The binder covers a largely helical surface of a response regulatory domain-containing protein from the Rhizobium/Agrobacterium group, where exposed nonpolar side chains lie among charged ones. Every structure here is computed, and every statement about binding is inferred from those structures without measurement.

Target sequence: MMFSAPPLEGFVVIVQHETDVARRLEAALSHAGATVFIASRAWETVELRKKYDAQLVVFDSHDADGEANEPVVVDARLMANVGAIRYSAEVEGLPELMSFGTWIDIVRPTADVVAAAVEWRRVLGA

Starting binder, a 78-residue minibinder: NILSEEELYRQLAIFLLKKKKNDGDDKTVVAILGVMDADKIEALEKAVEEVDDPEYEEVREELLDLVRRYKREKRRRQ

Predicted structure:
Amino acid sequence: MMFSAPPLEGFVVIVQHETDVARRLEAALSHAGATVFIASRAWETVELRKKYDAQLVVFDSHDADGEANEPVVVDARLMANVGAIRYSAEVEGLPELMSFGTWIDIVRPTADVVAAAVEWRRVLGA
Amino acid sequence: NILSEEELYRQLAIFLLKKKKNDGDDKTVVAILGVMDADKIEALEKAVEEVDDPEYEEVREELLDLVRRYKREKRRRQ
Repeated sequence: MMFSAPPLEGFVVIVQHETDVARRLEAALSHAGATVFIASRAWETVELRKKYDAQLVVFDSHDADGEANEPVVVDARLMANVGAIRYSAEVEGLPELMSFGTWIDIVRPTADVVAAAVEWRRVLGA
Repeated sequence: NILSEEELYRQLAIFLLKKKKNDGDDKTVVAILGVMDADKIEALEKAVEEVDDPEYEEVREELLDLVRRYKREKRRRQ
């Protein structure tokens, strides 16, 4: 008996959110087969992406220090050409670089983040 | 196929011009340049040079000075 591989098997994802959200994302992404590393700050997110050669970053609008995550999306999309998902509330002053990645409103379930991650794998892996 | 690389640089150039014009410091601009290597900064420099919107005319030269400084710094370290 052989089952299909989990949809994110072999995928490495950096998650940068506060603890409660990060744990929910890690659970959902790991259940789909991904390996997840958690960051707190924008600079740390970039360093972990590089260290683990990650295929996707999932991040909040702002990091633990309140810094906007524009460097994270620029690194992912321009330096590494990997997937980028902002999972955050719609707040005044959101980064205008939304066209660089996917935005998913924080009110949506983490399953939507998993679906977006699968789509990024498909688009970039083709 | 969301956006071409050329369109990404154009949007980044416009974003940085807005930040340079509207912010009281260069924190965001510096943070973004800090994650880029020299070749990517050179592509950004060209995109900024191509922006001819009158709204950003005054800040364009200021941004270019900063971008060029970072390009030189990254080349020394690469």

Of the residues named below, those numbered up to 40 belong to the binder and the rest to the target. Initially, binder helix 1 rests Leu8 and Tyr9 on target Leu78, and Phe15 on Glu70, Glu96 and Leu97. Helix 2 sets Ile32 and Val35 against Val74 and pairs Lys27 with Glu67. Each mutant is made from, and compared with, the best design so far, called the incumbent.

Once L8R+K19Y is made, the predicted interaction is greatly undermined. In helix 1, Leu8 lies against target Leu78 and Phe100; arginine keeps Leu78 and hydrogen-bonds to its backbone but leaves Phe100. Lys19 grazes Glu70, whereas tyrosine finds no lasting partner. The binder shifts and Tyr9 loses Leu78, so the new polar contacts may not repay the disturbed packing.

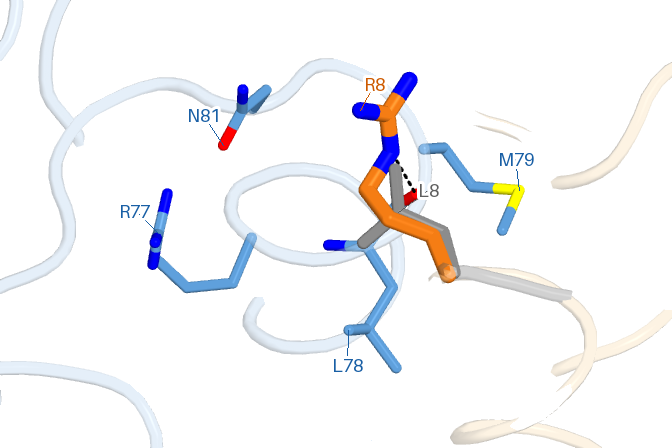
L8R near target Arg77, Leu78 and Met79, with the old binder laid onto the new pose; in close-ups the old side chain is gray, the new one orange and target residues blue. Throughout, dashed lines are the polar contacts of just the one model drawn; the discussion ignores those that don't recur across predictions.

What K19F+D37E does is sharply reduce predicted binding. Phe19 makes no steady contact, and the longer Glu37 only skims the target Met79 on which loop residue Asp37 rests. Both aromatic replacements of Lys19 remove a positive charge near Glu70, a plausible cost, although neither is tested alone.

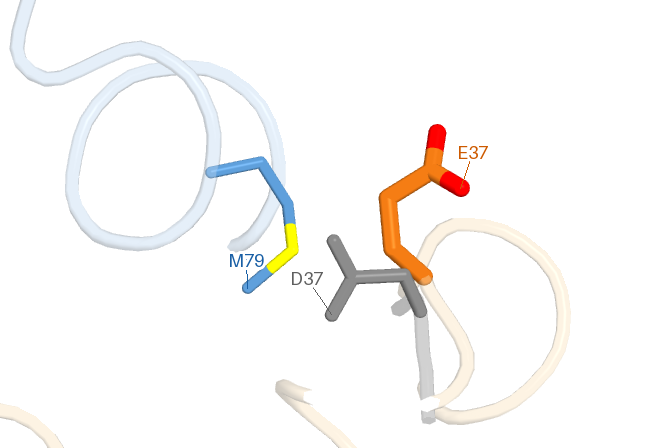
D37E beside target Met79.

Mutant Q11L+F15V is predicted to bind far more loosely than the incumbent. Helix 1 trades the hydrogen bond from Gln11 to target Ser99 for leucine packing on Phe100. Val15 retains Glu96 and Leu97 but lacks the ring's reach to Glu70. A new Lys19–Glu70 salt bridge apparently cannot compensate.

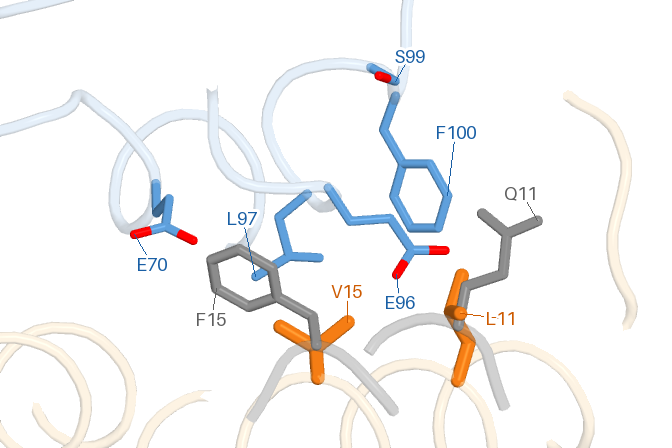
Q11L+F15V with target Glu70, Glu96, Leu97, Ser99 and Phe100.

For L3S+A31W, the prediction is much weaker binding. The mutant cannot be placed reliably, so its contacts are unknown. Serine removes the nonpolar loop side chain that lies on target Ser99, while tryptophan adds bulk to helix 2 where Ala31 just meets Pro71. Either could be responsible.

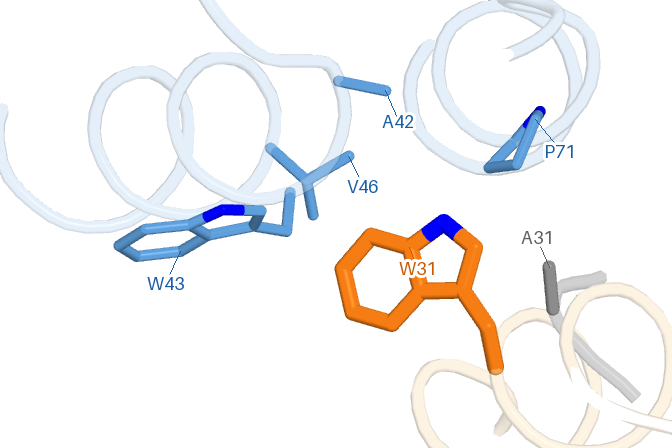
A31W with target Ala42, Trp43, Val46 and Pro71.

Q11A+V35F is computed to be strongly unfavorable. Ala11 touches target Leu97 and Phe100 but cannot keep the hydrogen bond to Ser99. Val35 sits on Val74 and Asp75, whereas phenylalanine spreads over Trp43, Val46, Lys50, Asp75 and Met79. Ile32 meanwhile loses Glu70, Pro71 and Val74, suggesting that the ring gains its contacts at its neighbor's expense.

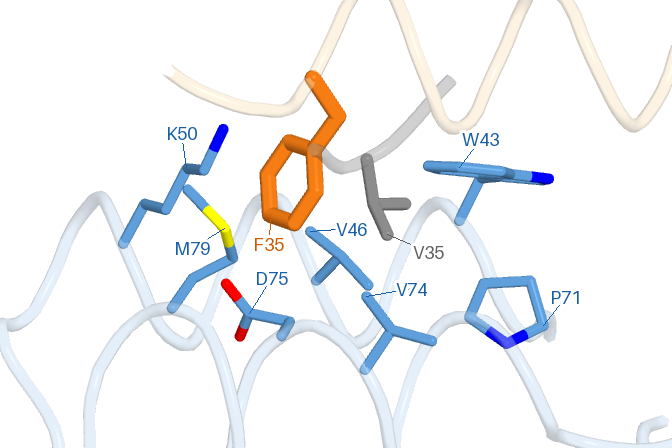
V35F with target Trp43, Val46, Lys50, Val74, Asp75 and Met79.

According to the prediction, Q11L+A31E binds far worse than the incumbent. Leu11 again exchanges the Ser99 hydrogen bond for packing on Phe100, and binder Met36 leaves Val74. Glu31 hardly engages Pro71, just like alanine, and may bring an unwelcome charge toward the acidic Glu67 and Glu70.

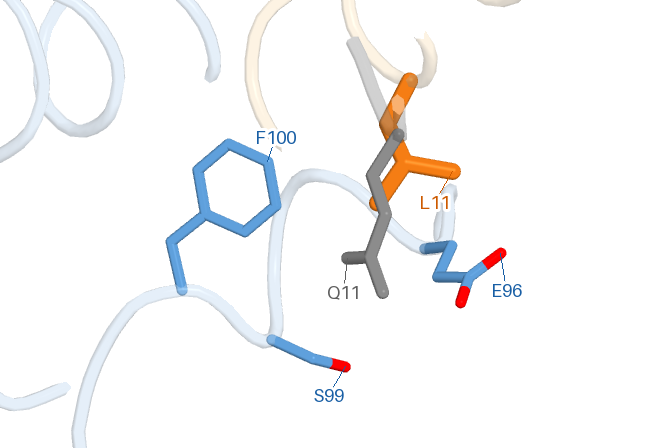
Q11L with target Glu96, Ser99 and Phe100.

With L12G+I32V, the modelled interaction is severely weakened, and no dependable pose emerges. Leu12 lightly touches target Val74, Leu78, Leu97 and Phe100, while Ile32 covers Glu70, Pro71 and Val74. Both mutations remove nonpolar volume facing Val74, and glycine may also destabilize helix 1.

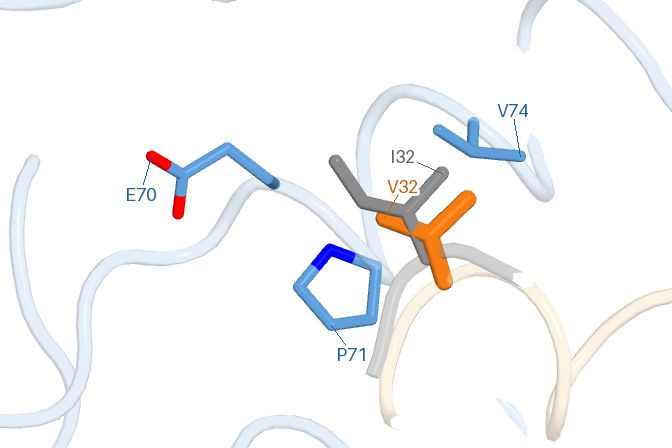
I32V with target Glu70, Pro71 and Val74.

The effect of Q11N+L12H is a steep fall in predicted binding, again without a trustworthy placement. Asparagine shortens the side chain that reaches target Ser99, and histidine puts a polar ring into the hydrophobic surroundings of Leu12. These are possible causes, since the new contacts are unknown.

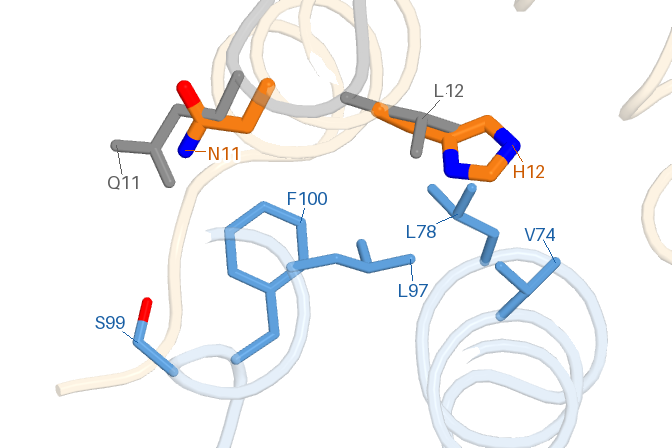
Q11N+L12H with target Val74, Leu78, Leu97, Ser99 and Phe100.

Mutant I32M+V35Y is expected to be a much looser binder than the incumbent. Met32 keeps target Pro71 and Val74 but swaps Glu70 for Trp43. Tyr35 leaves Val74, hydrogen-bonds to Asp75 and reaches Val46, Lys50 and Met79. The pose moves, with binder Met36 and Asp37 losing their packing. As with phenylalanine, a ring at position 35 may be too large for helix 2 to stay seated.

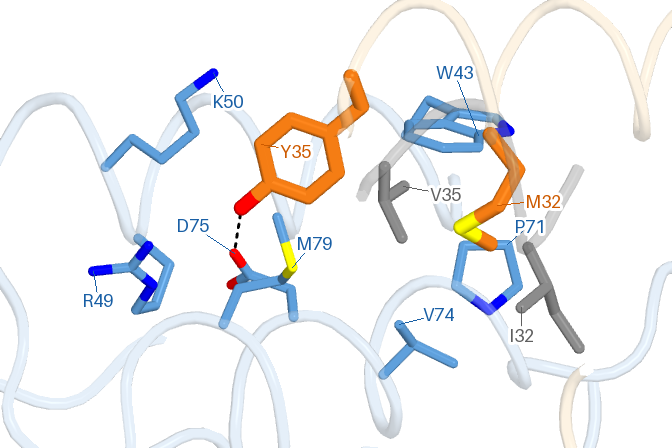
I32M+V35Y with target Trp43, Lys50, Pro71, Val74, Asp75 and Met79.

For L3V+F15Y, the prediction is enhanced binding, and this mutant becomes the incumbent. Val3 gives up target Ser99 and only brushes Arg77 and Glu96. Tyr15 keeps the ring against Glu70, adds a hydrogen bond to it, and moves from Glu96 toward Pro95 and Met98. The binder repositions: Lys19 forms a salt bridge with Glu70, Thr28 settles against that residue, and Leu8 exchanges Phe100 for Arg77. A hydroxyl-bearing ring suits this boundary between acidic and nonpolar surface, although the gain belongs to the pair.

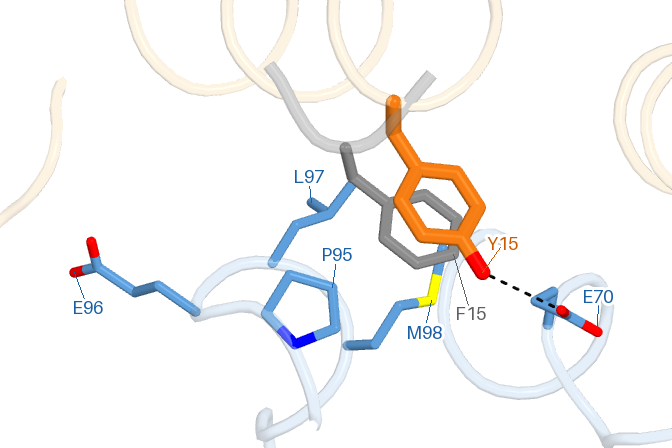
F15Y with target Glu70, Pro95, Glu96, Leu97 and Met98.

T28R+V35I is computed to be highly unfavorable. Replacing the threonine that rests on target Glu70, Arg28 forms salt bridges with Glu67 and Glu70, but Lys19 loses its own. In the incumbent, Val35 contacts Val46 and Pro71, and its backbone hydrogen-bonds to Lys50; Ile35 instead lies on Trp43, Pro71 and Val74. Leu12 also leaves Leu97 and Tyr15 leaves Met98, so the cost may lie in the wider rearrangement.

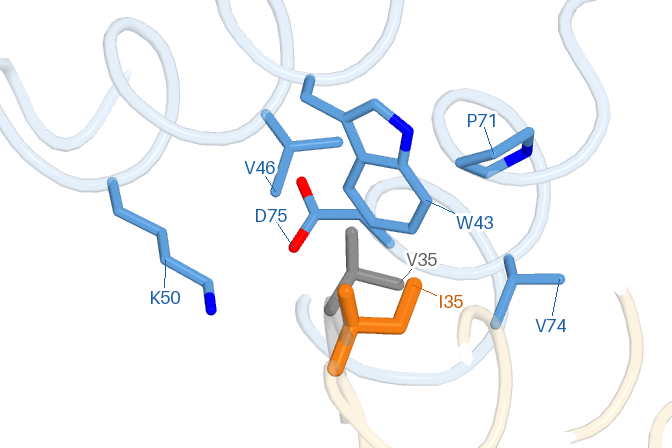
V35I with target Trp43, Val46, Lys50, Pro71, Val74 and Asp75.

According to the prediction, V3I+L12P binds far worse than the incumbent. Ile3 loses the faint contacts of valine, while Pro12 still touches target Leu97 as leucine does. These small changes do not explain the drop, though proline lacks a backbone NH and could strain helix 1.

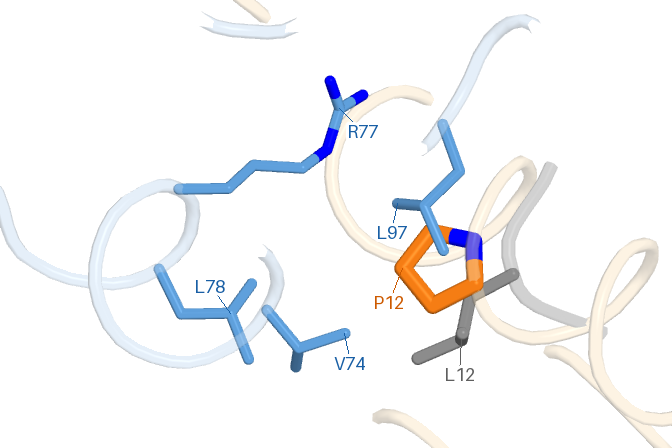
L12P with target Val74, Arg77, Leu78 and Leu97.

Once Y15W+T28Y is introduced, the predicted interaction is greatly diminished. Trp15 rests on target Leu94, abandoning the tyrosine's hydrogen bond to Glu70 and its packing on Pro95 and Met98. Tyr28 contacts Glu70 as threonine does, but the Lys19 salt bridge disappears. The larger rings seem to disrupt the polar arrangement around Glu70.

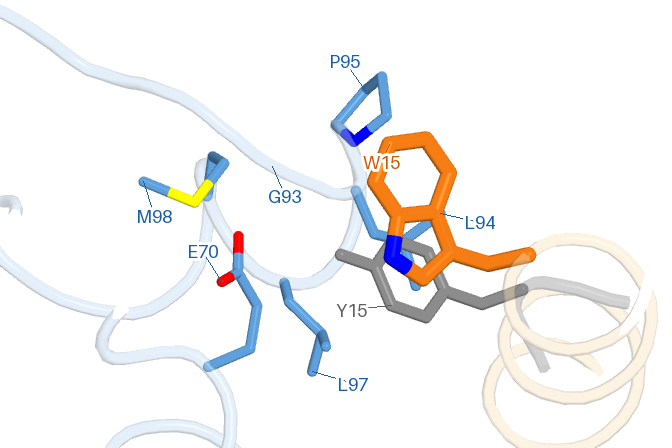
Y15W with target Glu70, Leu94, Pro95, Leu97 and Met98.

What E5M+V35I does is boost predicted binding, making this mutant the incumbent. Glu5 in helix 1 has no stable partner, whereas methionine lays a flexible nonpolar chain on target Leu78. Ile35 preserves the valine's contacts with Val46 and Pro71 and the backbone hydrogen bond to Lys50, while adding Asp75. Both appear to extend an existing fit. Because V35I also occurs in the poorly performing T28R+V35I, its value may depend on context, or Met5 may supply the gain.

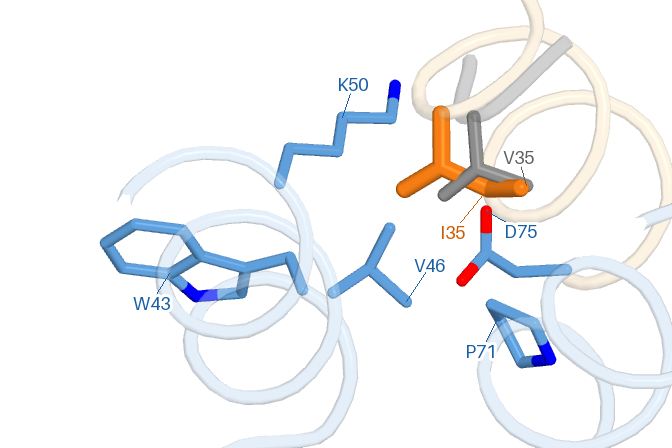
V35I with target Trp43, Val46, Lys50, Pro71 and Asp75.

Mutant L12M+I35T is predicted to bind much less tightly than the incumbent, and its position on the target is uncertain. Methionine replaces the branched Leu12 on target Val74 and Leu97, while threonine is smaller and more polar than the Ile35 on Val46 and Pro71. Either could loosen the hydrophobic fit.

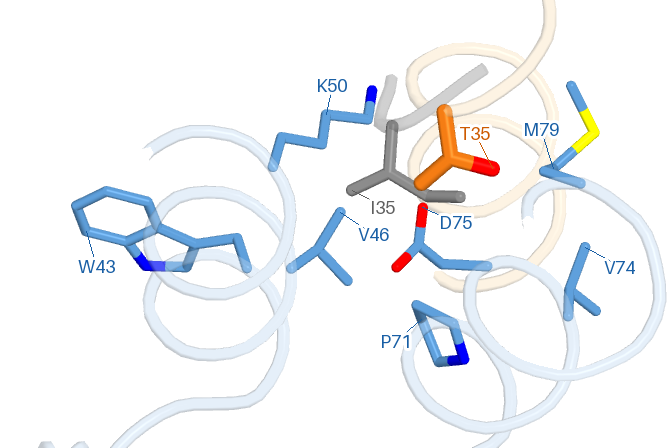
I35T with target Val46, Lys50, Pro71, Val74 and Asp75.

For L8Y+A31W, the prediction is a large loss of binding. Tyr8 keeps the leucine's contacts with target Arg77 and Leu78, adds Leu97, and hydrogen-bonds to the Val73 backbone. Trp31 covers Trp43, Val46 and Pro71, far more than alanine reaches. However, the binder shifts, separating Met5 from Leu78, Leu12 from Val74 and Tyr15 from Met98. The added bulk probably displaces better-fitting contacts.

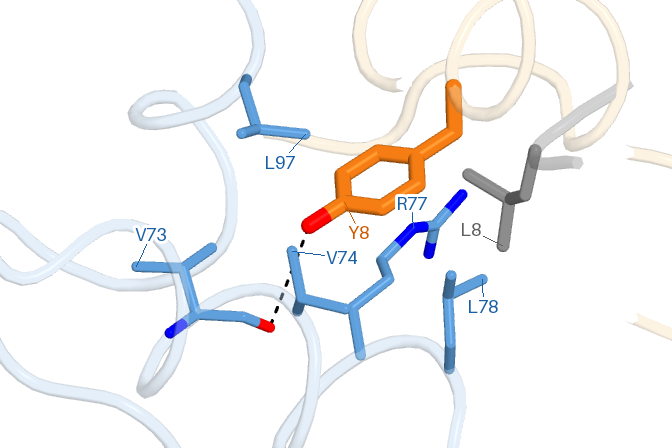
L8Y with target Val73, Val74, Arg77, Leu78 and Leu97.

L8K+T28R has essentially no predicted effect, and the incumbent is retained. Lys8 gives up target Leu78 but stays against Arg77 and hydrogen-bonds to its backbone. Arg28 turns the threonine's packing on Glu70 into a salt bridge, and Asp37 gains one with Lys50. The polar gains may offset the lost packing, and neither position excludes a positive charge.

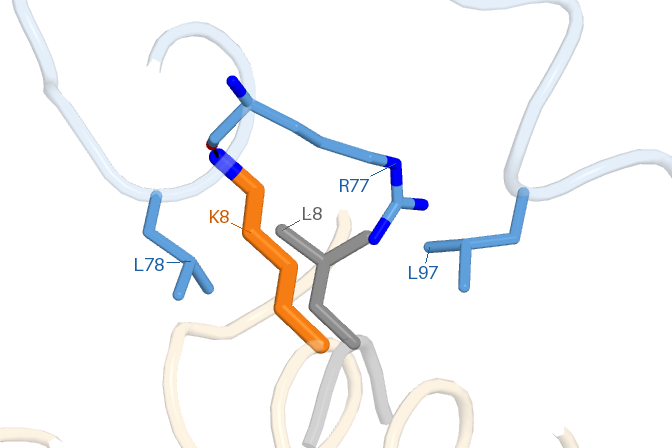
L8K with target Arg77, Leu78 and Leu97.

The best design overall carries L3V+E5M+F15Y+V35I. It is predicted to bind far better than the starting binder, through a confidently modelled interface.

Final sequence: NIVSMEELYRQLAIYLLKKKKNDGDDKTVVAILGIMDADKIEALEKAVEEVDDPEYEEVREELLDLVRRYKREKRRRQ

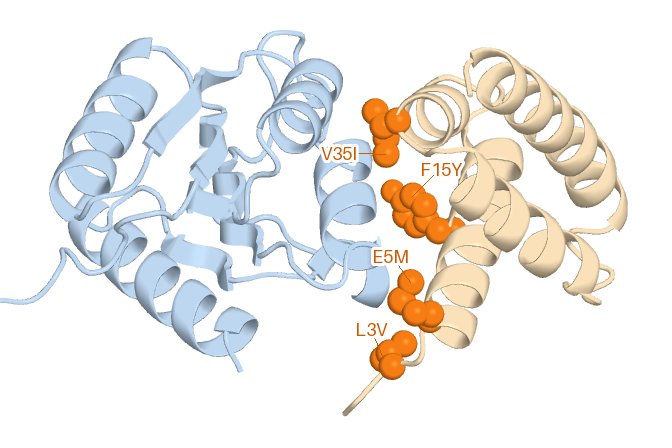
The final complex, with the target pale blue, the binder pale orange and side chains that differ from the start as orange spheres.

The predictions favor a binder that covers the target's hydrophobic strip with medium-sized nonpolar side chains: Met5, Leu8 and Tyr9 on Leu78, Leu12 on Val74 and Leu97, Ile32 on Pro71 and Val74, and Ile35 on Val46 and Pro71, with its backbone bonded to Lys50. At the acidic edge, they favor Tyr15 hydrogen-bonded to Glu70 while its ring covers Pro95, Leu97 and Met98, together with Lys19 and Lys27 paired with Glu70 and Glu67. Positions 8 and 28 tolerate lysine and arginine together, without benefit.

The predictions disfavor replacing Leu12 or Gln11, which finally lies on Leu97. They also disfavor aromatic rings at 8, 19, 28, 31 or 35, valine or tryptophan at 15, and enlarging Ala31. Because all mutations come in pairs, these preferences remain inferences, but new contacts that displace established packing repeatedly accompany weaker predicted binding.